Edits to a nanobody modelled against an archaeal TrmB domain protein

The starting design is a 116-residue nanobody that sits with all three of its CDR loops against the target, a transcription regulator TrmB C-terminal domain-containing protein from a Candidatus Bathyarchaeota archaeon. All structures here are computed, and every change in binding is a prediction, not a measurement.

Target sequence: MQIFSKFKEMIKGCRQEMLIAFPYISEELLMDFYQLVRLLAGKIRLCFMVCKGINENVYKTLSNIGEVKFRDKMFGGGAISDSREVLLLFSDEKGEVTAIWSDHPGLAGLAKDYFNYLWRESVA

Starting binder sequence: EVQLVESGGGLVQAGGSLGLSCSASGLTISNYIMGWYRQAPGKQREFVARIYISGSIQYADTVKGRFTISRDNAKNTVYLQMNSLKPEDTAVYYCSSLNIFSRRYWGQGTLVTVSS

Co-folded model of the target and the binder:
């Protein structure tokens, strides 16, 4: 799976909200990511859940287009679009990234419920 | 297991050209930010070029117009074409991958020597 292409498709189909967990976003990764998510700015609800310690410029950039909250750690990343699509991202200790995409309503709903649980416990 | 293997280094005269390759295994390069860095003797490793996941490209100012980064996703290989080489381009060149969780991996490097 080409992760960037899948995420781009999810953005094109997003109508209400996009919930994003991006635990270790750097300025370098922001360059790729921002060009896509900025298309949603001002049109839909954007929520970014990130780990503490991100670069100040990254925080400022994301805060300009959506709501940002912090956690101490996360065991994976991903995106949930409109409670309809979910992209889950995992990394092993050797740096291999596994991606899972689904449009199953049950899985998307479960992922959104878990995101909201973590979000409620996250710090602004 | 992630491995990055550089090749193509060697001795070349100033004004000449050299092509480097980076073969990747244990990852699919289209899902990573791929790049080239270099380290001259006694100096810090410095950025040379990168190709973003989107395909967008960035170069260090010192190599702009002379070097070209590219990737072949089918061969899982990243390239650095170096033209108009100068003695100050002499360095060990390292391939780099950065995953979506900001973990960076390095190859072992390939030596490029540019004689005046």
């Amino acid at each position: 799976m080409q992760i960037f292409s899948k995420f781009k498709e999810m953005i094109k189909g997003c109508r209400q909200e996009m919930l994003i967990a991006f635990p270790y976003i750097s300025e370098e990764l922001l360059m790729d990511f921002y060009q896509l998510v900025r298309l949603l700015a001002g049109k839909i609800r954007l929520c970014f859940m990130v780990c503490k310690g991100i670069n100040e410029n990254v925080y400022k950039t994301l805060s300009n287009i959506g709501e940002v909250k912090f956690r101490d750690k996360m065991f994976g990343g991903g995106a949930i679009s409109d409670s309809r699509e979910v992209l889950l991202l995992f990394s092993d200790e050797k740096g291999e990234v596994t991606a899972i995409w689904s449009d199953h309503p049950g899985l998307a709903g479960l992922a959104k419920d878990y995101f909201n649980y973590l979000w409620r416990e996250s710090v602004a | 297991e992630v491995q990055l293997v550089e090749s193509g280094g060697g001795l070349v005269q100033a004004g000449g050209s050299l092509g480097l390759s980076c073969s990747a295994s244990g990852l699919t390069i289209s899902n990573y930010i791929m790049g080239w860095y270099r380290q001259a003797p006694g100096k810090q490793r410095e950025f040379v070029a990168r190709i973003y996941i989107s395909g967008s490209i960035q170069y260090a100012d010192t190599v702009k117009g002379r070097f070209t980064i590219s990737r072949d996703n089918a061969k899982n290989t990243v390239y650095l074409q170096m033209n108009s080489l100068k003695p100050e381009d002499t360095a060990v060149y390292y391939c780099s991958s950065l995953n979506i969780f900001s973990r960076r991996y390095w190859g072992q490097g390939t030596l490029v020597t540019v004689s005046s």

Numbering is sequential along each chain and follows no antibody scheme. The binder's CDR1 reaches the target's N-terminus, and its CDR2 lies along the target helix bearing Glu28, Met31 and Asp32. CDR3 meets the target strands that carry Phe22, Leu89 and Val97. Binder Arg50 and Arg104 both form salt bridges with target Glu28. All edits are to the binder, and each round is built on and compared with the best design so far.

The round 1 variant carries Ser30→Asn/Asn31→Leu/Ser102→Leu and is predicted to be strongly destabilizing for binding. It yields no reliable bound structure. In CDR1, Ser30 only grazes target Gln2, but Asn31 hydrogen bonds to the backbone of target Met1 and Ile3. In CDR3, Ser102 bonds to the backbone of target Tyr24. Leucine side chains cannot make such bonds, a plausible cause, though the edits cannot be separated.

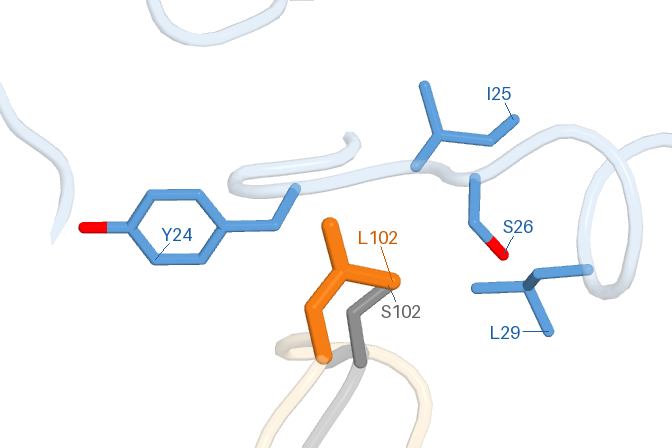
Ser102→Leu near target Tyr24, Ile25 and Ser26, with the old side chain gray, the new one orange and target residues blue. Throughout, dashed lines are the polar contacts of just the one model drawn; the text goes by what most predictions agree on, which may be fewer bonds.

If Tyr32→Ala/Arg50→His/Ile100→Tyr is applied in round 2, predicted binding stays about flat. Ala32 gives up the tyrosine's hold on target Val97, and His50 in CDR2 loses the salt bridge to target Glu28. Tyr100 in CDR3 keeps target Leu89 but trades Phe22 and Val97 for Ile3 and a bond to the Phe4 backbone. Binder Val2 also gains contact with target Lys94 and Gly95, so gains may offset losses.

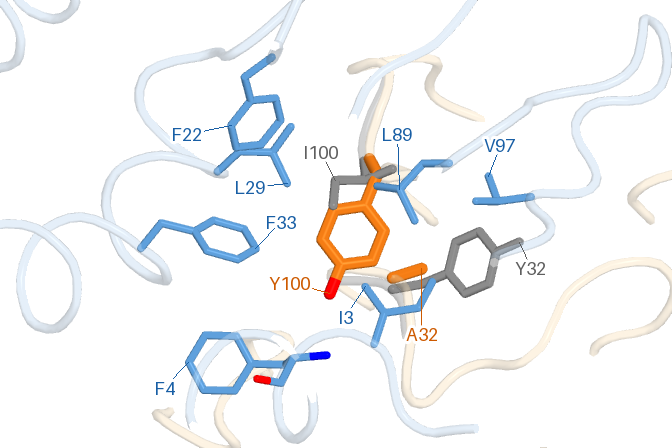
Ile100→Tyr and Tyr32→Ala near target Ile3, Phe4, Leu89 and Val97.

Swapping in Ser30→Ile/Leu98→Ser/Arg103→Lys in round 3 leaves a weaker predicted binder. Ile30 rests more fully against target Gln2. In CDR3, however, the small Ser98 loses most of leucine's contact with target Glu28, and Lys103 drops arginine's hydrogen bond to the target Glu93 backbone. Binder Ile53 also stops packing against target Asp32. Together these losses appear to outweigh the gain.

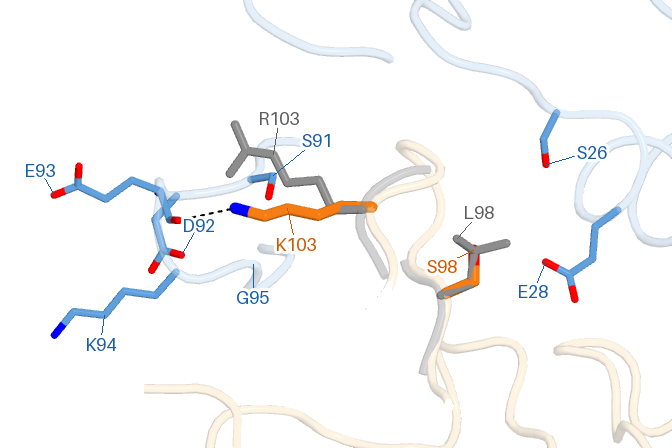
Arg103→Lys and Leu98→Ser near target Glu28, Ser91 and Glu93.

Round 4 makes the single edit Phe101→His, which is computed to destabilize binding. The CDR3 phenylalanine fills a pocket lined by target Pro23, Tyr24, Gly76, Leu89, Phe90, Ser91 and Val97. Histidine retains only Tyr24 and Val97. Its smaller, more polar ring probably suits this largely nonpolar site less well.

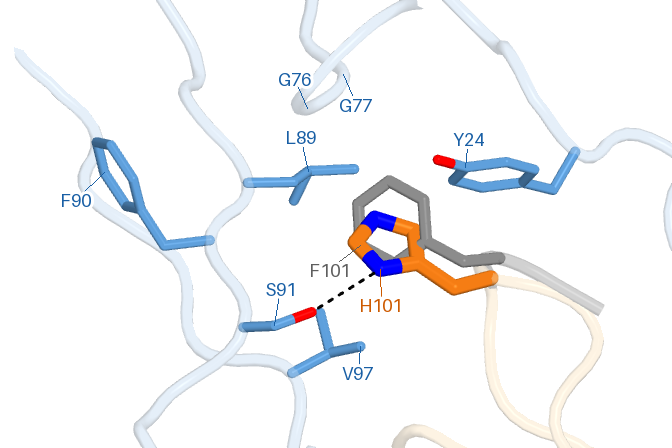
Phe101→His near target Tyr24, Leu89, Phe90 and Val97.

With Ser54→Asn/Phe101→Gln/Ser102→Tyr applied in round 5, binding is predicted to fall sharply, and no dependable complex emerges. Ser54 in CDR2 had hydrogen bonded to target Asp32 and Gln35. Both serines give way to larger residues while the pocket loses its aromatic ring. Round 4 makes Gln101 a suspect, but any of the edits could contribute.

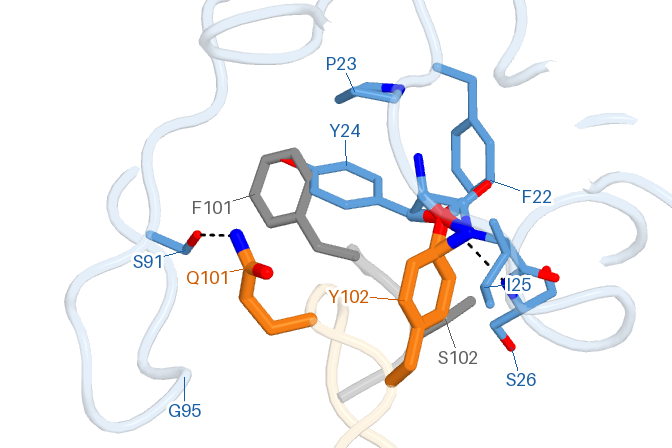
Phe101→Gln and Ser102→Tyr near target Pro23, Tyr24 and Ser26.

Swapping in Ile33→Leu/Phe101→Trp/Tyr105→His in round 6 gives a far weaker predicted binder whose placement is uncertain. Ile33 in CDR1 had rested against target Glu28 and Leu29, and Tyr105 in CDR3 had bonded to the backbone of target Lys94 and Gly95. Tryptophan may be too large for the phenylalanine's pocket, although it is not tested alone.

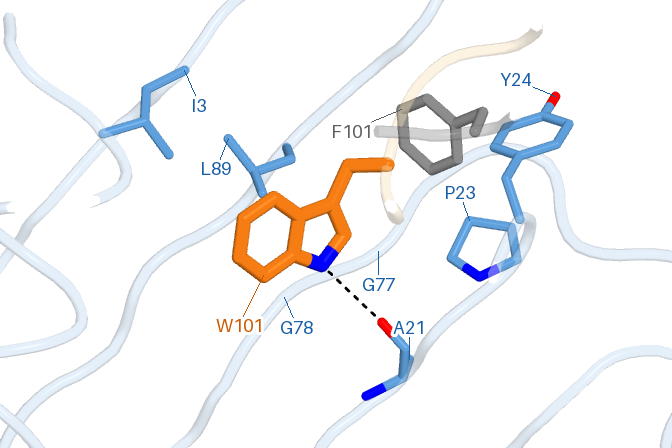
Phe101→Trp near target Pro23, Tyr24, Gly77 and Leu89.

The round 7 variant carries Gly26→Asn, and the predicted effect on binding is neutral. Old and new residues alike only brush target Glu96. This CDR1 position lies at the rim of the interface, where an added amide seems neither to help nor to obstruct.

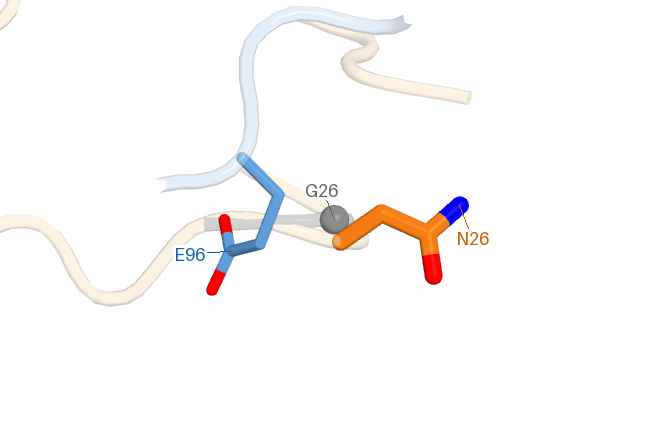
Gly26→Asn beside target Glu96.

If Gly26→Arg/Arg50→Tyr/Asn99→Tyr is applied in round 8, predicted binding drops steeply, leaving no trustworthy model of the complex. Tyr50 cannot form a salt bridge with target Glu28, but round 2 lost that bridge without a net cost. Crowding by Tyr99 is another possibility, since the compact CDR3 asparagine had bonded to the target Gly95 backbone and lain against Val97.

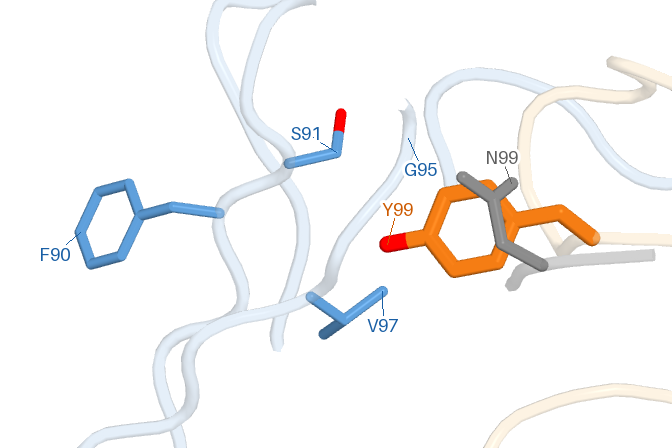
Asn99→Tyr near target Ser91, Gly95 and Val97.

Swapping in Ile53→Leu/Leu98→Ala/Ser102→Thr in round 9 produces a much weaker predicted binder with no settled position on the target. Ile53 in CDR2 had lain against target Phe4 and Asp32. Alanine shortens the side chain that met target Glu28, and threonine adds a methyl group beside target Tyr24. Positions 98 and 102 both featured in earlier losses, but the cause remains unassigned.

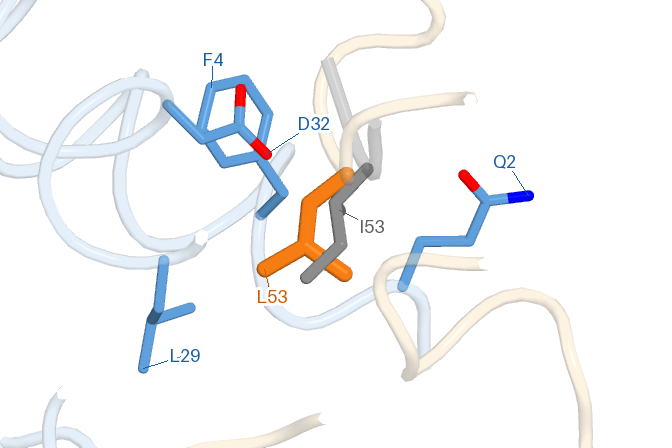
Ile53→Leu near target Phe4, Leu29 and Asp32.

Round 10 makes the single edit Ile53→Met, which is predicted to stabilize binding. Methionine keeps the contacts with target Phe4 and Asp32, including the main-chain hydrogen bond to Asp32, and also reaches target Phe33. Its longer, flexible side chain probably fits farther in among these aromatic rings. This becomes the best design so far, and Met53 is carried forward.

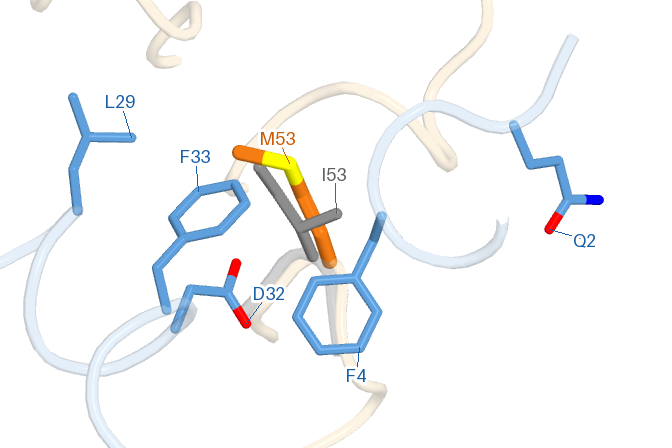
Ile53→Met near target Phe4, Asp32 and Phe33.

If Asn99→Asp is applied in round 11, binding is expected to stay about level. Aspartate, similar in shape, still lies against target Val97 but lacks the amide donor and loses the bond to the Gly95 backbone. New contacts from binder Val2 to target Gly95 and from binder Leu98 to target Leu29 may compensate. The edit is not kept at this stage.

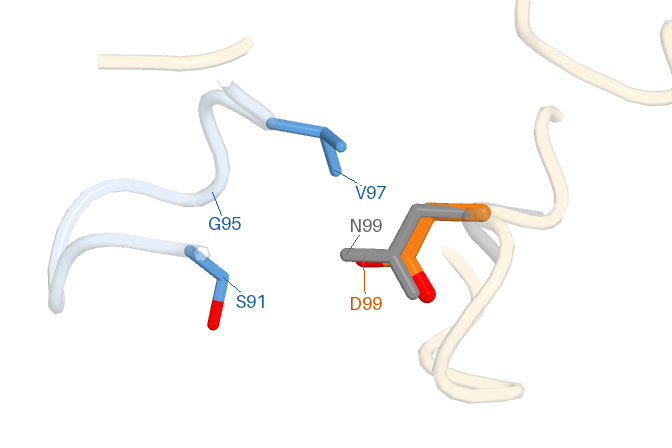
Asn99→Asp near target Ser91, Gly95 and Val97.

Swapping in Asn99→Trp in round 12 leaves a far weaker predicted binder that cannot be placed reliably. Because aspartate loses the bond to target Gly95 at little cost, bulk is the likelier cause. Too little room beside target Gly95 and Val97 would also fit the result with Tyr99 in round 8.

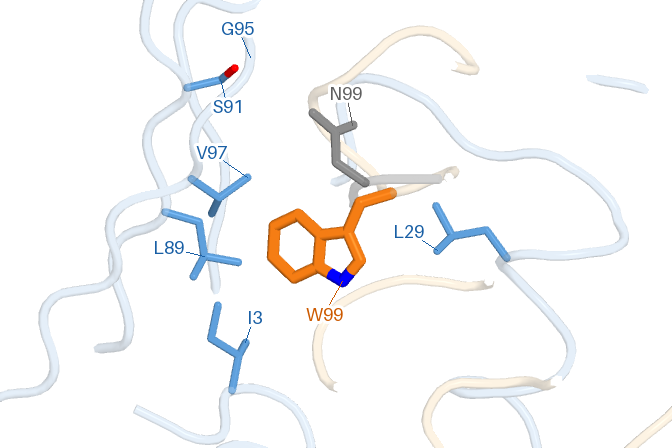
Asn99→Trp near target Leu89, Ser91, Gly95 and Val97.

The round 13 variant carries Tyr52→Ser/Ser54→Asp/Ser102→Arg, and the computed verdict is strongly destabilizing. No convincing bound structure results. Ser52 removes the CDR2 ring that covered target Met31 and Asp32, and Asp54 puts a negative charge where serine bonded to that same acidic Asp32. Arg102 replaces a small residue bonded to target Tyr24 and Ser26. Each change could plausibly do harm.

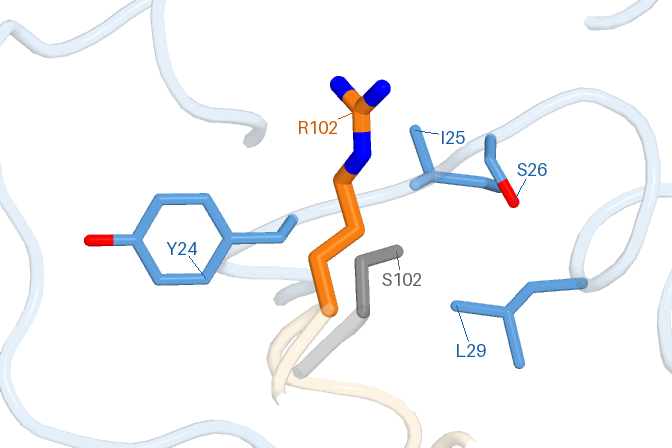
Ser102→Arg near target Tyr24, Ile25 and Ser26.

With Ser56→Ile/Asn99→Asp/Ile100→Val applied in round 14, predicted binding is essentially unchanged. Position 56 in CDR2 makes no lasting target contact as either residue. Asp99 again loses the bond to target Gly95, and the shorter Val100 keeps target Val97 but leaves Phe22, Phe33 and Leu89. Binder Tyr32 now rests against target Val97 and binder Arg103 bonds to target Ser91, perhaps balancing the losses.

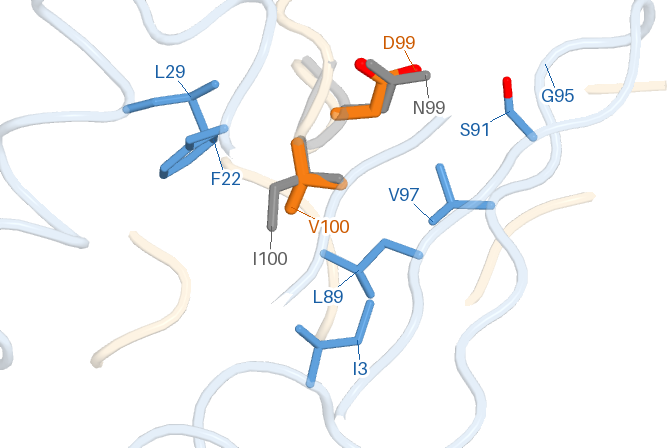
Ile100→Val and Asn99→Asp near target Phe22, Leu89, Gly95 and Val97.

Swapping in Ile100→Val alone in round 15 gives a design predicted to bind much like the best design so far. Valine again holds only target Val97, and binder Asn99 loses its bond to the target Gly95 backbone. Isoleucine's extra reach therefore seems to add little.

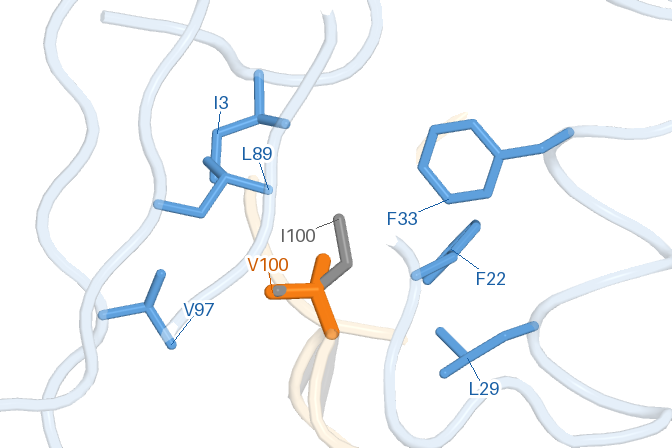
Ile100→Val near target Phe22, Phe33, Leu89 and Val97.

The round 16 variant carries Tyr32→Ser/Asn99→Asp/Ile100→Val and is predicted to be stabilizing for binding. Ser32 gives up the tyrosine's bond to the target Val97 backbone and makes no lasting contact, while Asp99 keeps Val97 but not Gly95. Val100 leaves target Phe22, Phe33 and Leu89 to sit between Ile3 and Val97, and binder Ser102 gains a bond to the target Ser26 backbone. Removing the tyrosine may let CDR3 settle differently, but Ser32 is never tested alone and the contacts only partly explain the gain. All three edits are carried forward into the new best design so far.

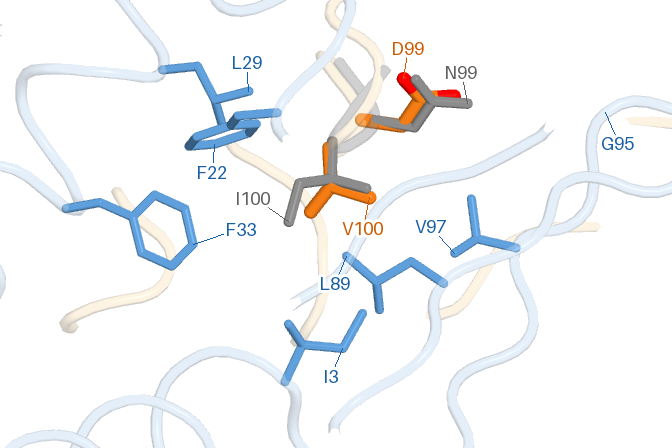
Ile100→Val and Asn99→Asp near target Ile3, Gly95 and Val97.

If Tyr52→Phe is applied in round 17, predicted binding stays about flat. Phenylalanine covers target Met31 and Asp32 just as tyrosine does, which suggests that the hydroxyl contributes little. Tyr52 is retained.

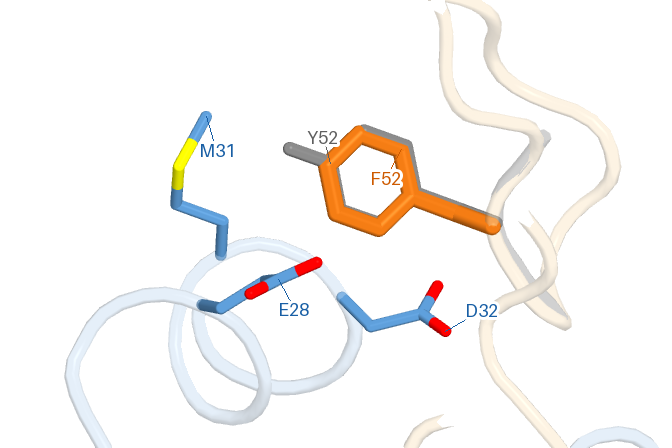
Tyr52→Phe near target Glu28, Met31 and Asp32.

The best design overall comes from round 16 and differs from the start by Tyr32→Ser/Ile53→Met/Asn99→Asp/Ile100→Val. Its interface is modelled with confidence, and it is predicted to bind far better than the starting design.

Final binder sequence: EVQLVESGGGLVQAGGSLGLSCSASGLTISNSIMGWYRQAPGKQREFVARIYMSGSIQYADTVKGRFTISRDNAKNTVYLQMNSLKPEDTAVYYCSSLDVFSRRYWGQGTLVTVSS

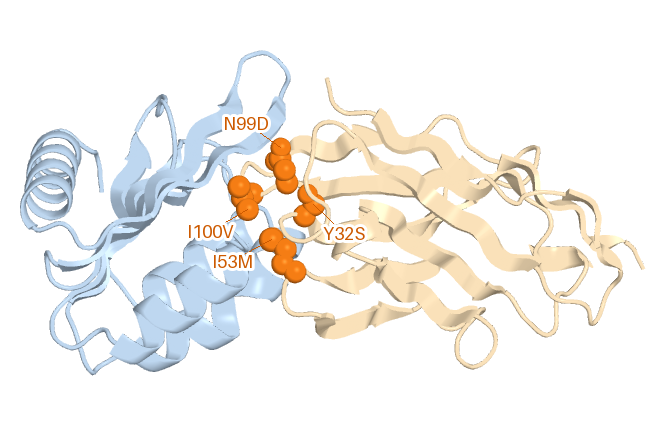
The whole final complex, with the target pale blue, the binder pale orange and side chains that differ from the start as orange spheres.

The predictions favor a binder that fills the target pocket around Tyr24, Leu89 and Val97 with phenylalanine at position 101, and reaches target Phe4 and Phe33 with methionine at 53. They favor a compact residue at 99, either asparagine or aspartate, and accept tyrosine or phenylalanine at 52 over target Met31 and Asp32. Valine suffices at 100, and the best combination pairs it with Asp99 and a small Ser32.

The favored design also keeps binder Asn31, Ser54 and Ser102 as small hydrogen-bonding partners for the target's N-terminus, Asp32 and the Tyr24 loop, respectively. Binder Leu98, Arg50 and Arg104 surround target Glu28. Support for these is indirect, since none is edited alone, and Arg50 is replaced in one combination without a net predicted loss. The clearest things to avoid are a smaller, polar ring at 101 and a bulky aromatic at 99. Enlarging Ser54 or Ser102 and trimming Leu98 also warrant caution, because every variant that does so is predicted to bind worse.